The target is Cgi121 from Halobacteriales, a subunit of the KEOPS complex, which helps modify transfer RNA. The site considered here is made of helices and a short loop, and presents a mixture of acidic, basic and nonpolar side chains.

Target sequence: MKTVTGRVTIDGDDDLQSFLDSLRRVGTDHDVLVQAFDARYIAGSAHLESALAHAKRSMERGENVADDLAVEVLCYAAGRRQIDRAMELGLGTGEQSVIVLIDGEREAAAAEGVAELVSAGSVAPSEERLTDFFGITRAERAATTGTLTDLVLERVALLDVEK

The starting design is a helical minibinder of 72 residues: MEEVKEFLKVYAKFRKNGAPMTLRDFLKEFAKEEGEEELFDIVDSSTPEDAVKKLGKGRLESFKKVAKKLAS

Backbone model:
């Protein structure tokens, strides 16, 4: 697995679709998974590593809610079985920070291709968005020595257990 | 991975019935109850799921006992 971080400016829905098509083309050209995320909802690389591993197992076992591995990864990263709720972690219109997940044998070459599609820039998770989206309470934060990232990873790991 | 899933089921039940405690905090309490506090570094340096894999291999019954004890 590799990730590419950066910034994009998306001018309306047609431009969004064109950008997503460009990512899909990099994926098909290199025979790799490509999935873009709003960087504000991603706690770190471990968040996506866990989501990818869970999604692959779900697909192998026929337990997936989505037909597409890229969408199944989105569901696990969001800790949600409802695809419409999971899509909140996807890209929208406007200026935004992105993390692009890339996975496959030719992921290094694909990552170079993806890097040409985004502008350089630092990205960071939003604590407000992580706590709000993942339903992390003040009591939960106060009760643990663990990090916000740990609480997000827990939500991902528990998705399949909570049925 | 099925063993890890069984551990996570035990933790999920504990979470519903016990004090709010993260999986990482629970794994540290498990290591403490087993007299294995040297494993705290592994718990801290791993993702919670990977820590379950490393600490819990072949120890599901011990994990259940500790969960029951901490929930009391």
């Amino acid at each position: 697995m590799k990730t590419v971080t950066g910034r994009v400016t998306i001018d309306g829905d047609d431009d969004l679709q064109s950008f997503l098509d460009s990512l899909r083309r990099v994926g098909t050209d290199h025979d790799v998974l490509v999935q873009a995320f709003d960087a504000r909802y991603i706690a770190g690389s471990a968040h996506l590593e866990s989501a990818l591993a869970h999604a692959k197992r779900s697909m192998e076992r026929g337990e997936n809610v989505a037909d597409d591995l890229a969408v199944e990864v989105l569901c696990y990263a969001a800790g949600r079985r409802q695809i419409d709720r999971a899509m909140e972690l996807g890209l929208g219109t406007g200026e935004q920070s992105v993390i692009v997940l890339i996975d496959g044998e030719r992921e290094a070459a694909a990552a170079e291709g993806v890097a040409e599609l985004v502008s350089a820039g630092s990205v960071a998770p939003s604590e407000e968005r992580l706590t709000d989206f993942f339903g992390i309470t003040r009591a939960e934060r106060a009760a643990t020595t663990g990090t916000l990232t740990d609480l997000v990873l827990e939500r991902v790991a528990l998705l399949d257990v909570e049925k | 991975m099925e063993e890890v899933k069984e551990f996570l089921k035990v933790y999920a039940k504990f979470r519903k019935n016990g004090a709010p405690m993260t999986l990482r905090d629970f794994l540290k309490e498990f290591a403490k109850e087993e007299g294995e506090e040297e494993l705290f570094d592994i718990v801290d340096s791993s993702t919670p799921e990977d820590a379950v894999k490393k600490l819990g291999k072949g120890r599901l019954e011990s994990f259940k006992k500790v969960a029951k004890k901490l929930a009391s």

All binding effects described here are estimated from computed structures, and none has been tested by experiment. Each variant is made from the working design, the best one so far, and compared with it. The starting design cannot be placed reliably on the target, so its contacts are unknown.

## Variant 1: P20V and R24P

What happens when P20V removes a proline from a binder loop while R24P puts one into helix 2? Predicted binding is weaker, and the placement remains uncertain. Proline lacks a backbone NH and may disturb the helix, but the two replacements cannot be judged separately.

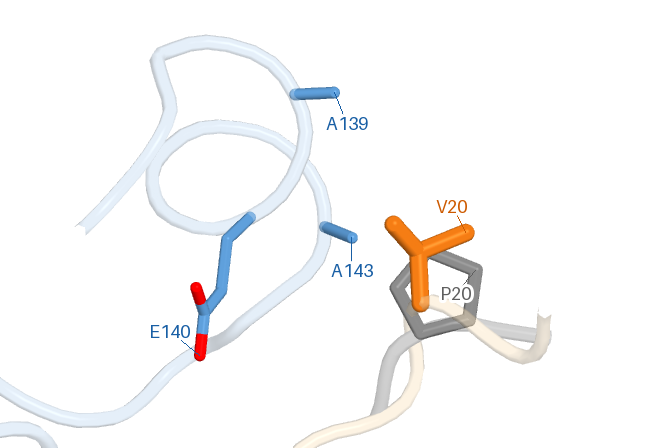
P20V, with the old side chain in gray, the new one in orange, and target Ala139, Glu140 and Ala143 in blue. Here and below, any dashes link polar atoms that lie close in one sampled model; the discussion ignores those that don't recur across predictions.

## Variant 2: K9R

Does it matter which basic side chain occupies binder position 9, in helix 1? With K9R, computed binding is about the same, and the starting design stays. The positive charge is preserved, and neither version settles into a dependable pose.

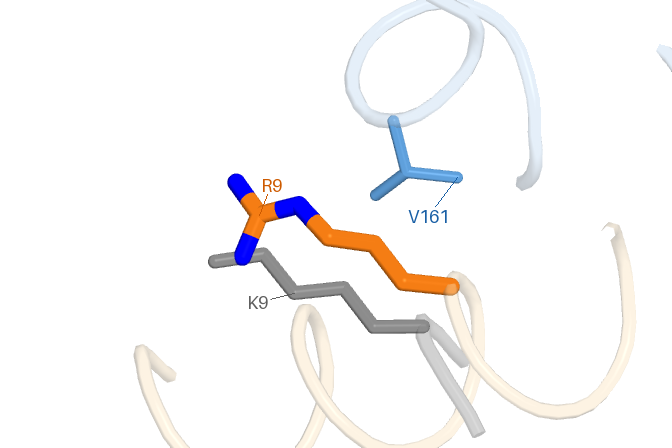
K9R beside target Val161.

## Variant 3: P20D

How does the binder respond when P20D exchanges its rigid loop proline for a small acid? Predicted affinity is essentially unchanged, and the replacement is not kept. Proline seems dispensable here, though there are no trustworthy contacts to interpret.

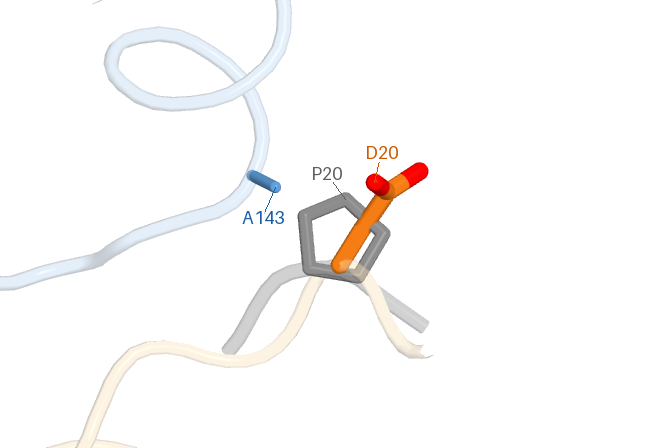
P20D near target Ala143.

## Variant 4: E2N

What comes of E2N, which removes a negative charge at the start of the binder's first helix? Computed binding holds roughly level, so Glu2 stays. The neutral amide leaves the binder's position on the target unresolved.

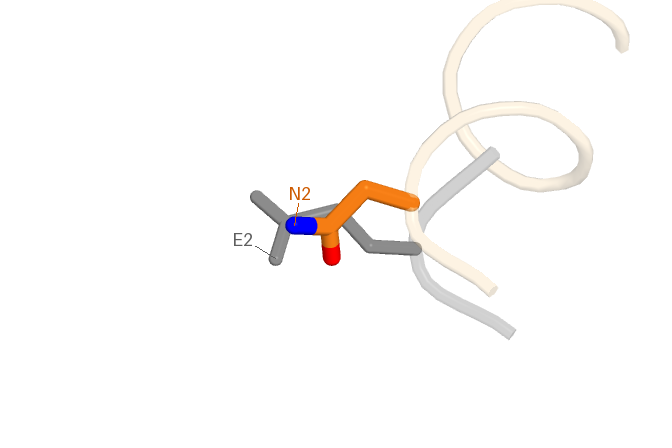
E2N, with no target residue close enough to draw.

## Variant 5: D25K

D25K turns a negative charge positive in binder helix 2, so how does predicted affinity respond? It falls. An acid may suit this position better than a base, but neither model is reliable enough to identify a partner.

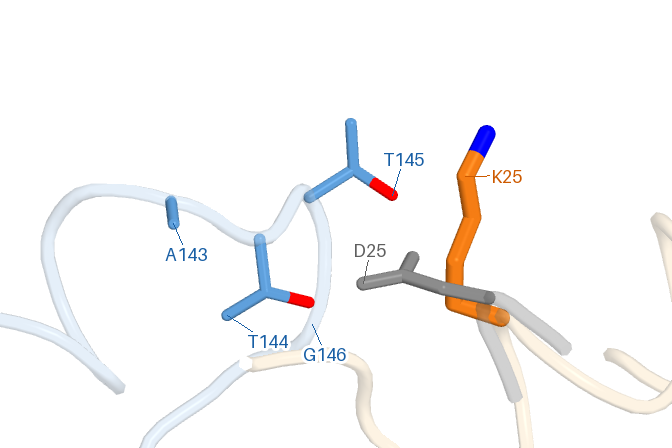
D25K with target Ala143, Thr144, Thr145 and Gly146.

## Variant 6: E2F and E49R

What if two binder glutamates go at once, with E2F adding an aromatic ring to helix 1 and E49R reversing a charge in helix 4? The result is a predicted loss. The pose is still doubtful, and either replacement could be responsible.

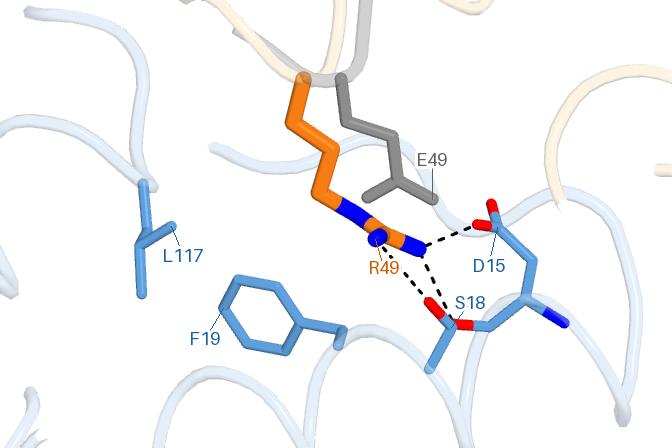
E49R with target Asp15, Ser18, Phe19 and Leu117, the old binder overlaid on the new pose.

## Variant 7: R24Y

How does an aromatic side chain compare with arginine in binder helix 2? R24Y is predicted to weaken binding, and no clear interface emerges. Both variants that remove Arg24 have lost ground, which suggests that its positive charge is useful.

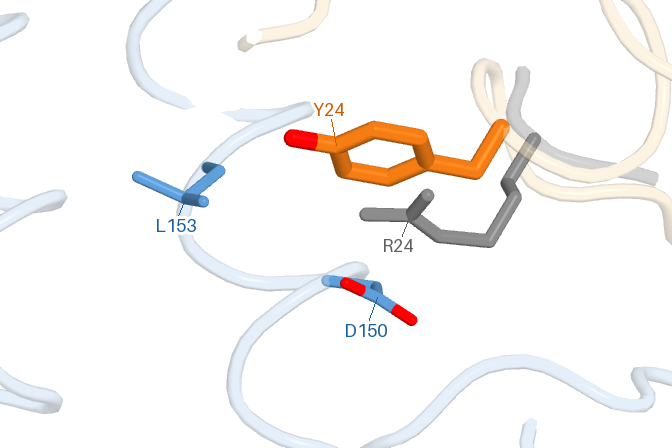
R24Y alongside target Asp150 and Leu153.

## Variant 8: L23S

What follows when L23S trades a hydrophobic side chain in binder helix 2 for a small polar one? Computed binding goes down. Leucine could support either the binder's fold or an interface, and the uncertain placement leaves both possibilities open.

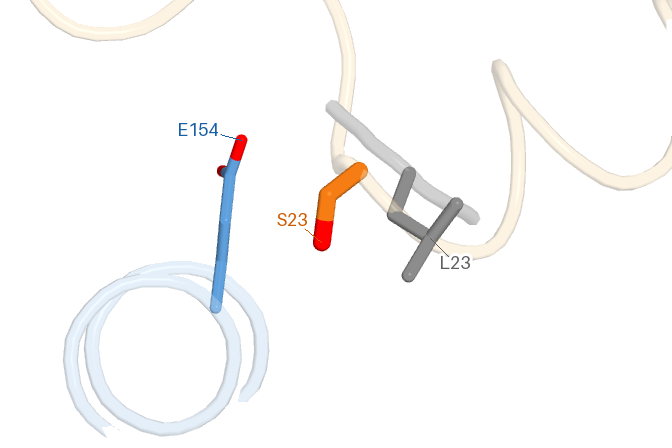
L23S next to target Glu154.

## Variant 9: P48K

What is the effect of P48K, which puts a long, charged side chain at the start of binder helix 4? Predicted binding is weaker, again without a credible pose. Proline often suits the first turn of a helix, so its loss may alter the local shape.

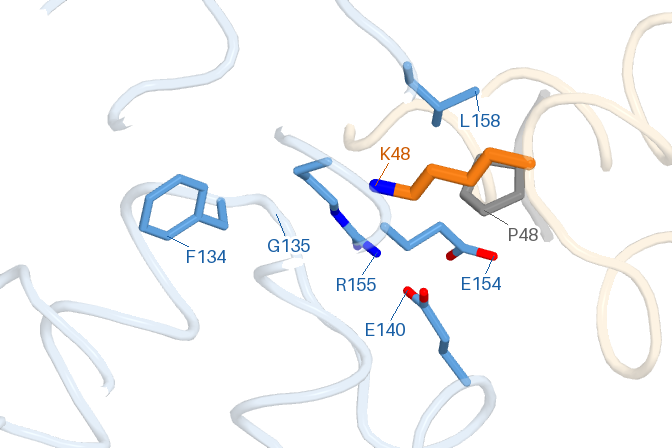
P48K, with the old binder overlaid on the new pose, among target residues including Phe134, Glu140, Glu154 and Arg155.

## Variant 10: T22F and P48M

How does the binder fare with more hydrophobic bulk, from T22F in the loop before helix 2 and P48M in helix 4? Predicted affinity falls, and the starting design remains the working design. Crowding by the ring or loss of the proline could be the cause, but no firm contacts decide the matter.

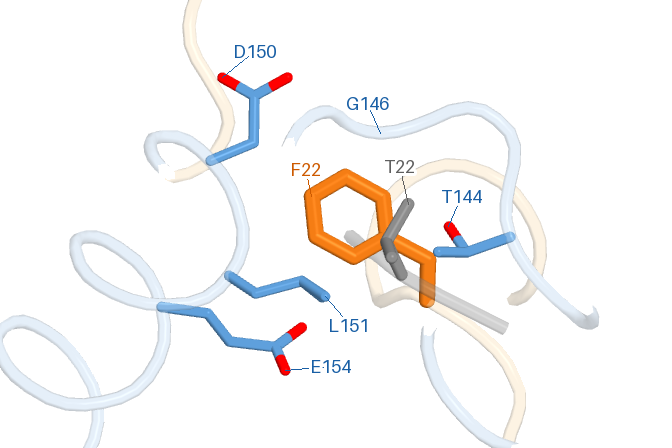
T22F with target Thr144, Gly146, Asp150, Leu151 and Glu154.

## Variant 11: T22S and V66A

What happens when two binder side chains shrink, through T22S in the same loop and V66A in helix 5? There is a large predicted gain, and this variant becomes the working design.

The binder now has a well-defined pose. Its Ser22 hydrogen-bonds to target Thr144, while its Ala66 makes no consistent contact with the target. Serine keeps threonine's hydroxyl without the methyl group, which may let it fit against the target loop. Ala66 could instead help by changing how the binder's helices pack together, so the credit belongs to the pair.

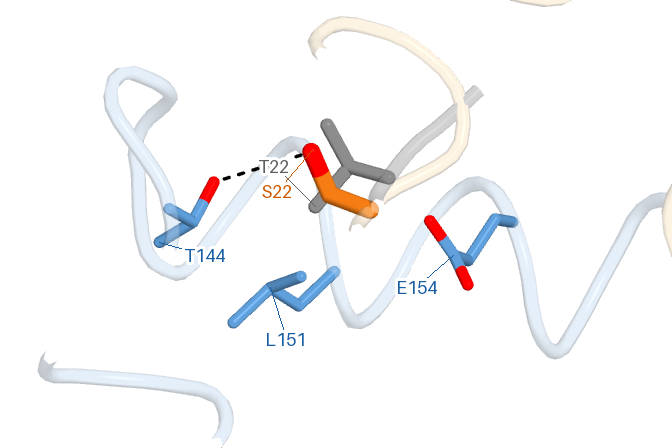
T22S with target Thr144, Leu151 and Glu154.

## Variant 12: E49M

Binder Glu49, in helix 4, hydrogen-bonds to target His54 and rests against target Ala157. What does E49M do at this spot? Computed binding goes down sharply, and the binder can no longer be placed with confidence. Methionine has a similar reach but no carboxylate, so the polar link to His54 probably helps fix the pose. Glu49 stays.

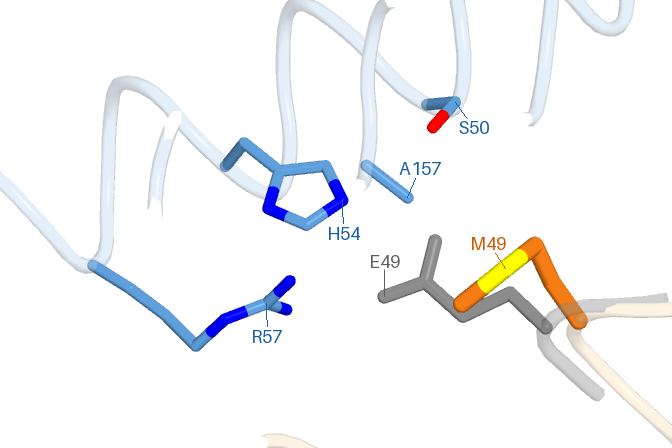
E49M with target Ser50, His54, Arg57 and Ala157.

## Variant 13: R24K

In helix 2, binder Arg24 lies against target Asp150 and forms a salt bridge with it. How does the lysine of R24K compare? Predicted affinity rises, and R24K joins the working design.

Lys24 keeps both interactions with Asp150, while binder Tyr11 stops packing against target Glu154. These contacts do not explain the gain. Taken with the earlier proline and tyrosine variants, the result suggests that a positive charge suits this position opposite an acid.

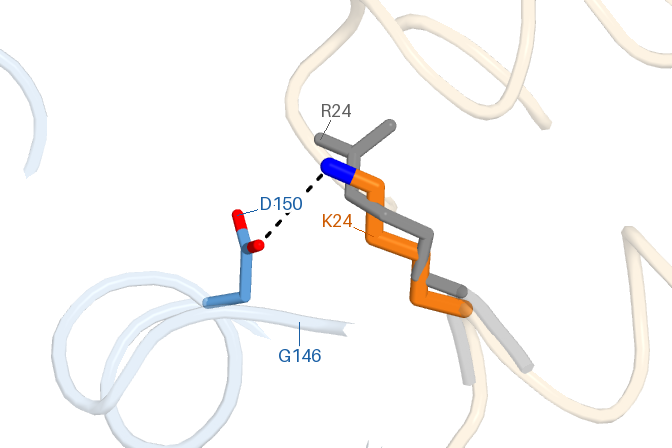
R24K near target Gly146 and Asp150.

## Variant 14: K53R

Binder Lys53, in helix 4, has no persistent contact with the target. What changes with K53R? Predicted binding is much the same, and the working design keeps lysine. The arginine comes close to target Arg57, another positive charge, with no evident cost, perhaps because water screens the two.

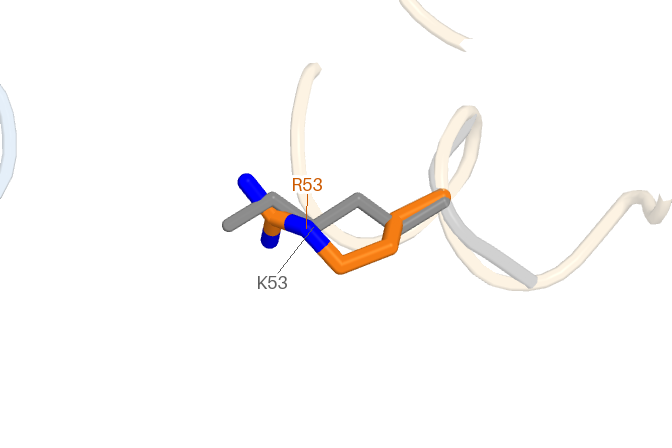
K53R, with no target residue near enough to be shown.

## Variant 15: K9N and R15F

On binder helix 1, Lys9 touches target Val161, while Arg15 forms salt bridges with target Glu140 and Glu154, close to the like charge of target Arg155. What do K9N and R15F do together? They are predicted to weaken binding greatly, and neither is kept.

The pose becomes uncertain. Phenylalanine cannot pair with the two acids, which is a plausible cause, but the shorter asparagine may also give up the contact with Val161.

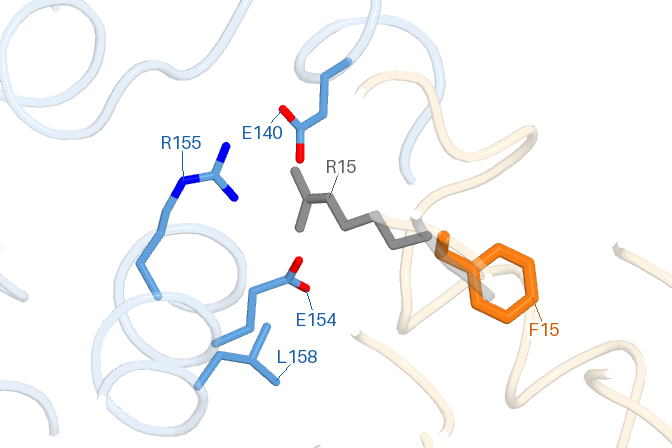
R15F with target Glu140, Glu154, Arg155 and Leu158, the variant overlaid on the earlier design's pose.

## Variant 16: K5I and P20K

Binder Lys5, in helix 1, leans on target Val161, whereas the binder's loop residue Pro20 has no regular target partner. What results from K5I with P20K? Computed binding goes up, and both replacements enter the working design.

Ile5 packs against target Arg57 and Asp160. Nearby, binder Met1 gains contact with target Ala53 and His54, and binder Glu2 forms a salt bridge with Arg57. Lys20 finds no steady partner. The branched, uncharged isoleucine may seat the start of the helix where lysine would be repelled by Arg57, although a contribution from P20K cannot be excluded.

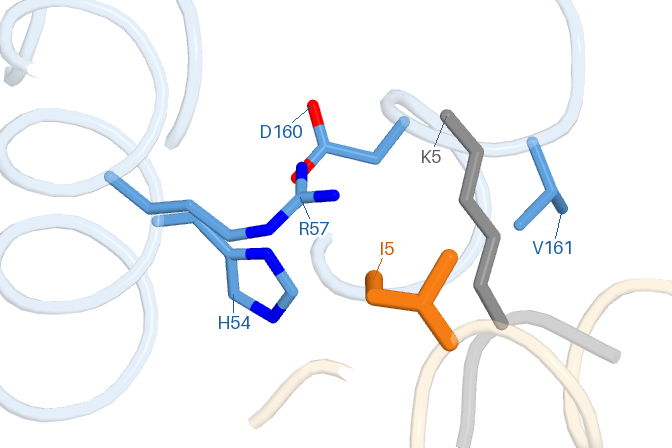
K5I among target His54, Arg57, Asp160 and Val161.

## Variant 17: I5K and R15K

Binder Ile5 sits against target Arg57 and Asp160, and binder Arg15 bridges target Glu140 and Glu154. What if I5K and R15K make both of these helix 1 residues lysine? Predicted affinity falls steeply, so the working design is unchanged.

Lys5 returns to target Val161, and the contacts recently gained by binder Met1 and Glu2 disappear. Lys20 is still present, which supports linking those contacts to Ile5. Lys15 keeps both salt bridges and remains near target Arg155. Because this loss exceeds the preceding gain, arginine's broader charged group may serve the two acids better, but R15K is not tested alone.

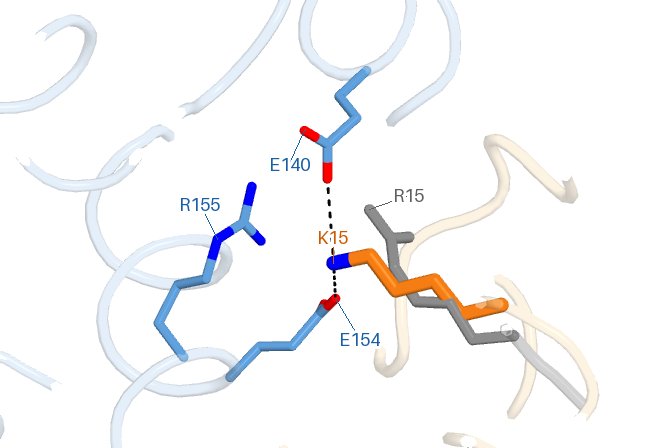
R15K with target Glu140, Glu154 and Arg155.

## Variant 18: K9L

Binder Lys9 meets the nonpolar side chain of target Val161. How does the design fare when K9L puts leucine at this helix 1 position? Predicted binding is weaker, and lysine is retained.

Leu9 still touches Val161, and binder Pro48 gains a contact with target Glu154. However, binder Met1 leaves target Ala53 and His54, and binder Glu2 loses its salt bridge to target Arg57. Branched leucine may shift the helix in a way that a long, flexible side chain does not, so a sensible local match can carry a cost elsewhere.

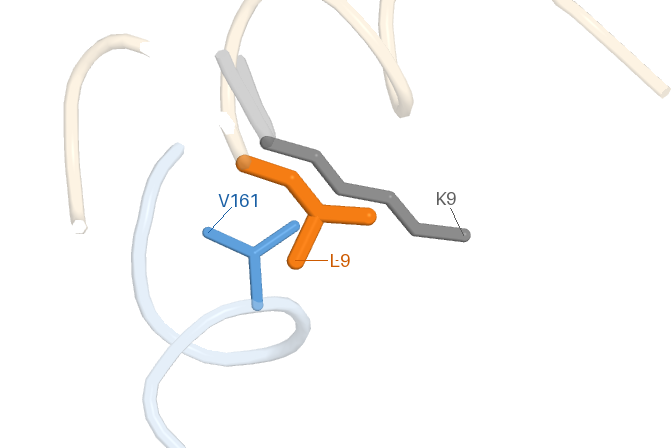
K9L beside target Val161.

## The final design

The best design overall is variant 16, which carries K5I, P20K, T22S, R24K and V66A. Its predicted binding is far stronger than that of the starting design, and its interface is modeled with confidence.

Final sequence: MEEVIEFLKVYAKFRKNGAKMSLKDFLKEFAKEEGEEELFDIVDSSTPEDAVKKLGKGRLESFKKAAKKLAS

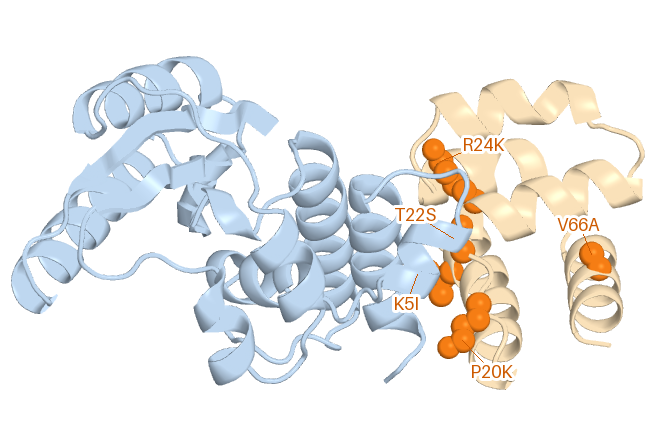
The final complex, with the target in pale blue, the binder in pale orange, and side chains that differ from the start as orange spheres.

## What this target wants from a binder

Along binder helix 1, the predictions favor nonpolar packing flanked by complementary charges. At one end, Met1 lies against target Ala53, His54 and Arg57, and Glu2 pairs with target Arg57 and Arg61. A branched, uncharged Ile5 appears to support this arrangement. Binder Leu8 covers target Ala157 and Val161, and binder Lys9 also reaches Val161. Farther along, binder Tyr11 hydrogen-bonds to target Glu154 and touches target Leu158. Position 15 seems to need a positive charge, probably arginine, for target Glu140 and Glu154.

Around helix 2, the models favor polar groups facing the target loop. The binder's small Ser22, adopted together with Ala66, hydrogen-bonds to target Thr144, its Asp25 to Thr144 and Thr145, and its Lys28 to Thr145. Binder Leu23 meets target Glu154 through packing and a backbone hydrogen bond. At position 24, lysine is the preferred partner for target Asp150 among the residues tried.

At helix 4, binder Thr47 and Pro48 rest on target Leu153, with Pro48 also touching Asp150. The predictions favor glutamate at position 49, where it hydrogen-bonds to target Ser50 and His54.

The changes to avoid, judging by the predicted losses, are methionine at binder position 49 and leucine at 9, along with the pairs K9N with R15F and I5K with R15K. Serine at 23, tyrosine at 24 and lysine at 25 or 48 are also disfavored, though that evidence comes from designs with uncertain poses. Overall, the predictions favor preserving the charge pairs and hydrogen bonds, and adding hydrophobic side chains only where the neighboring contacts survive.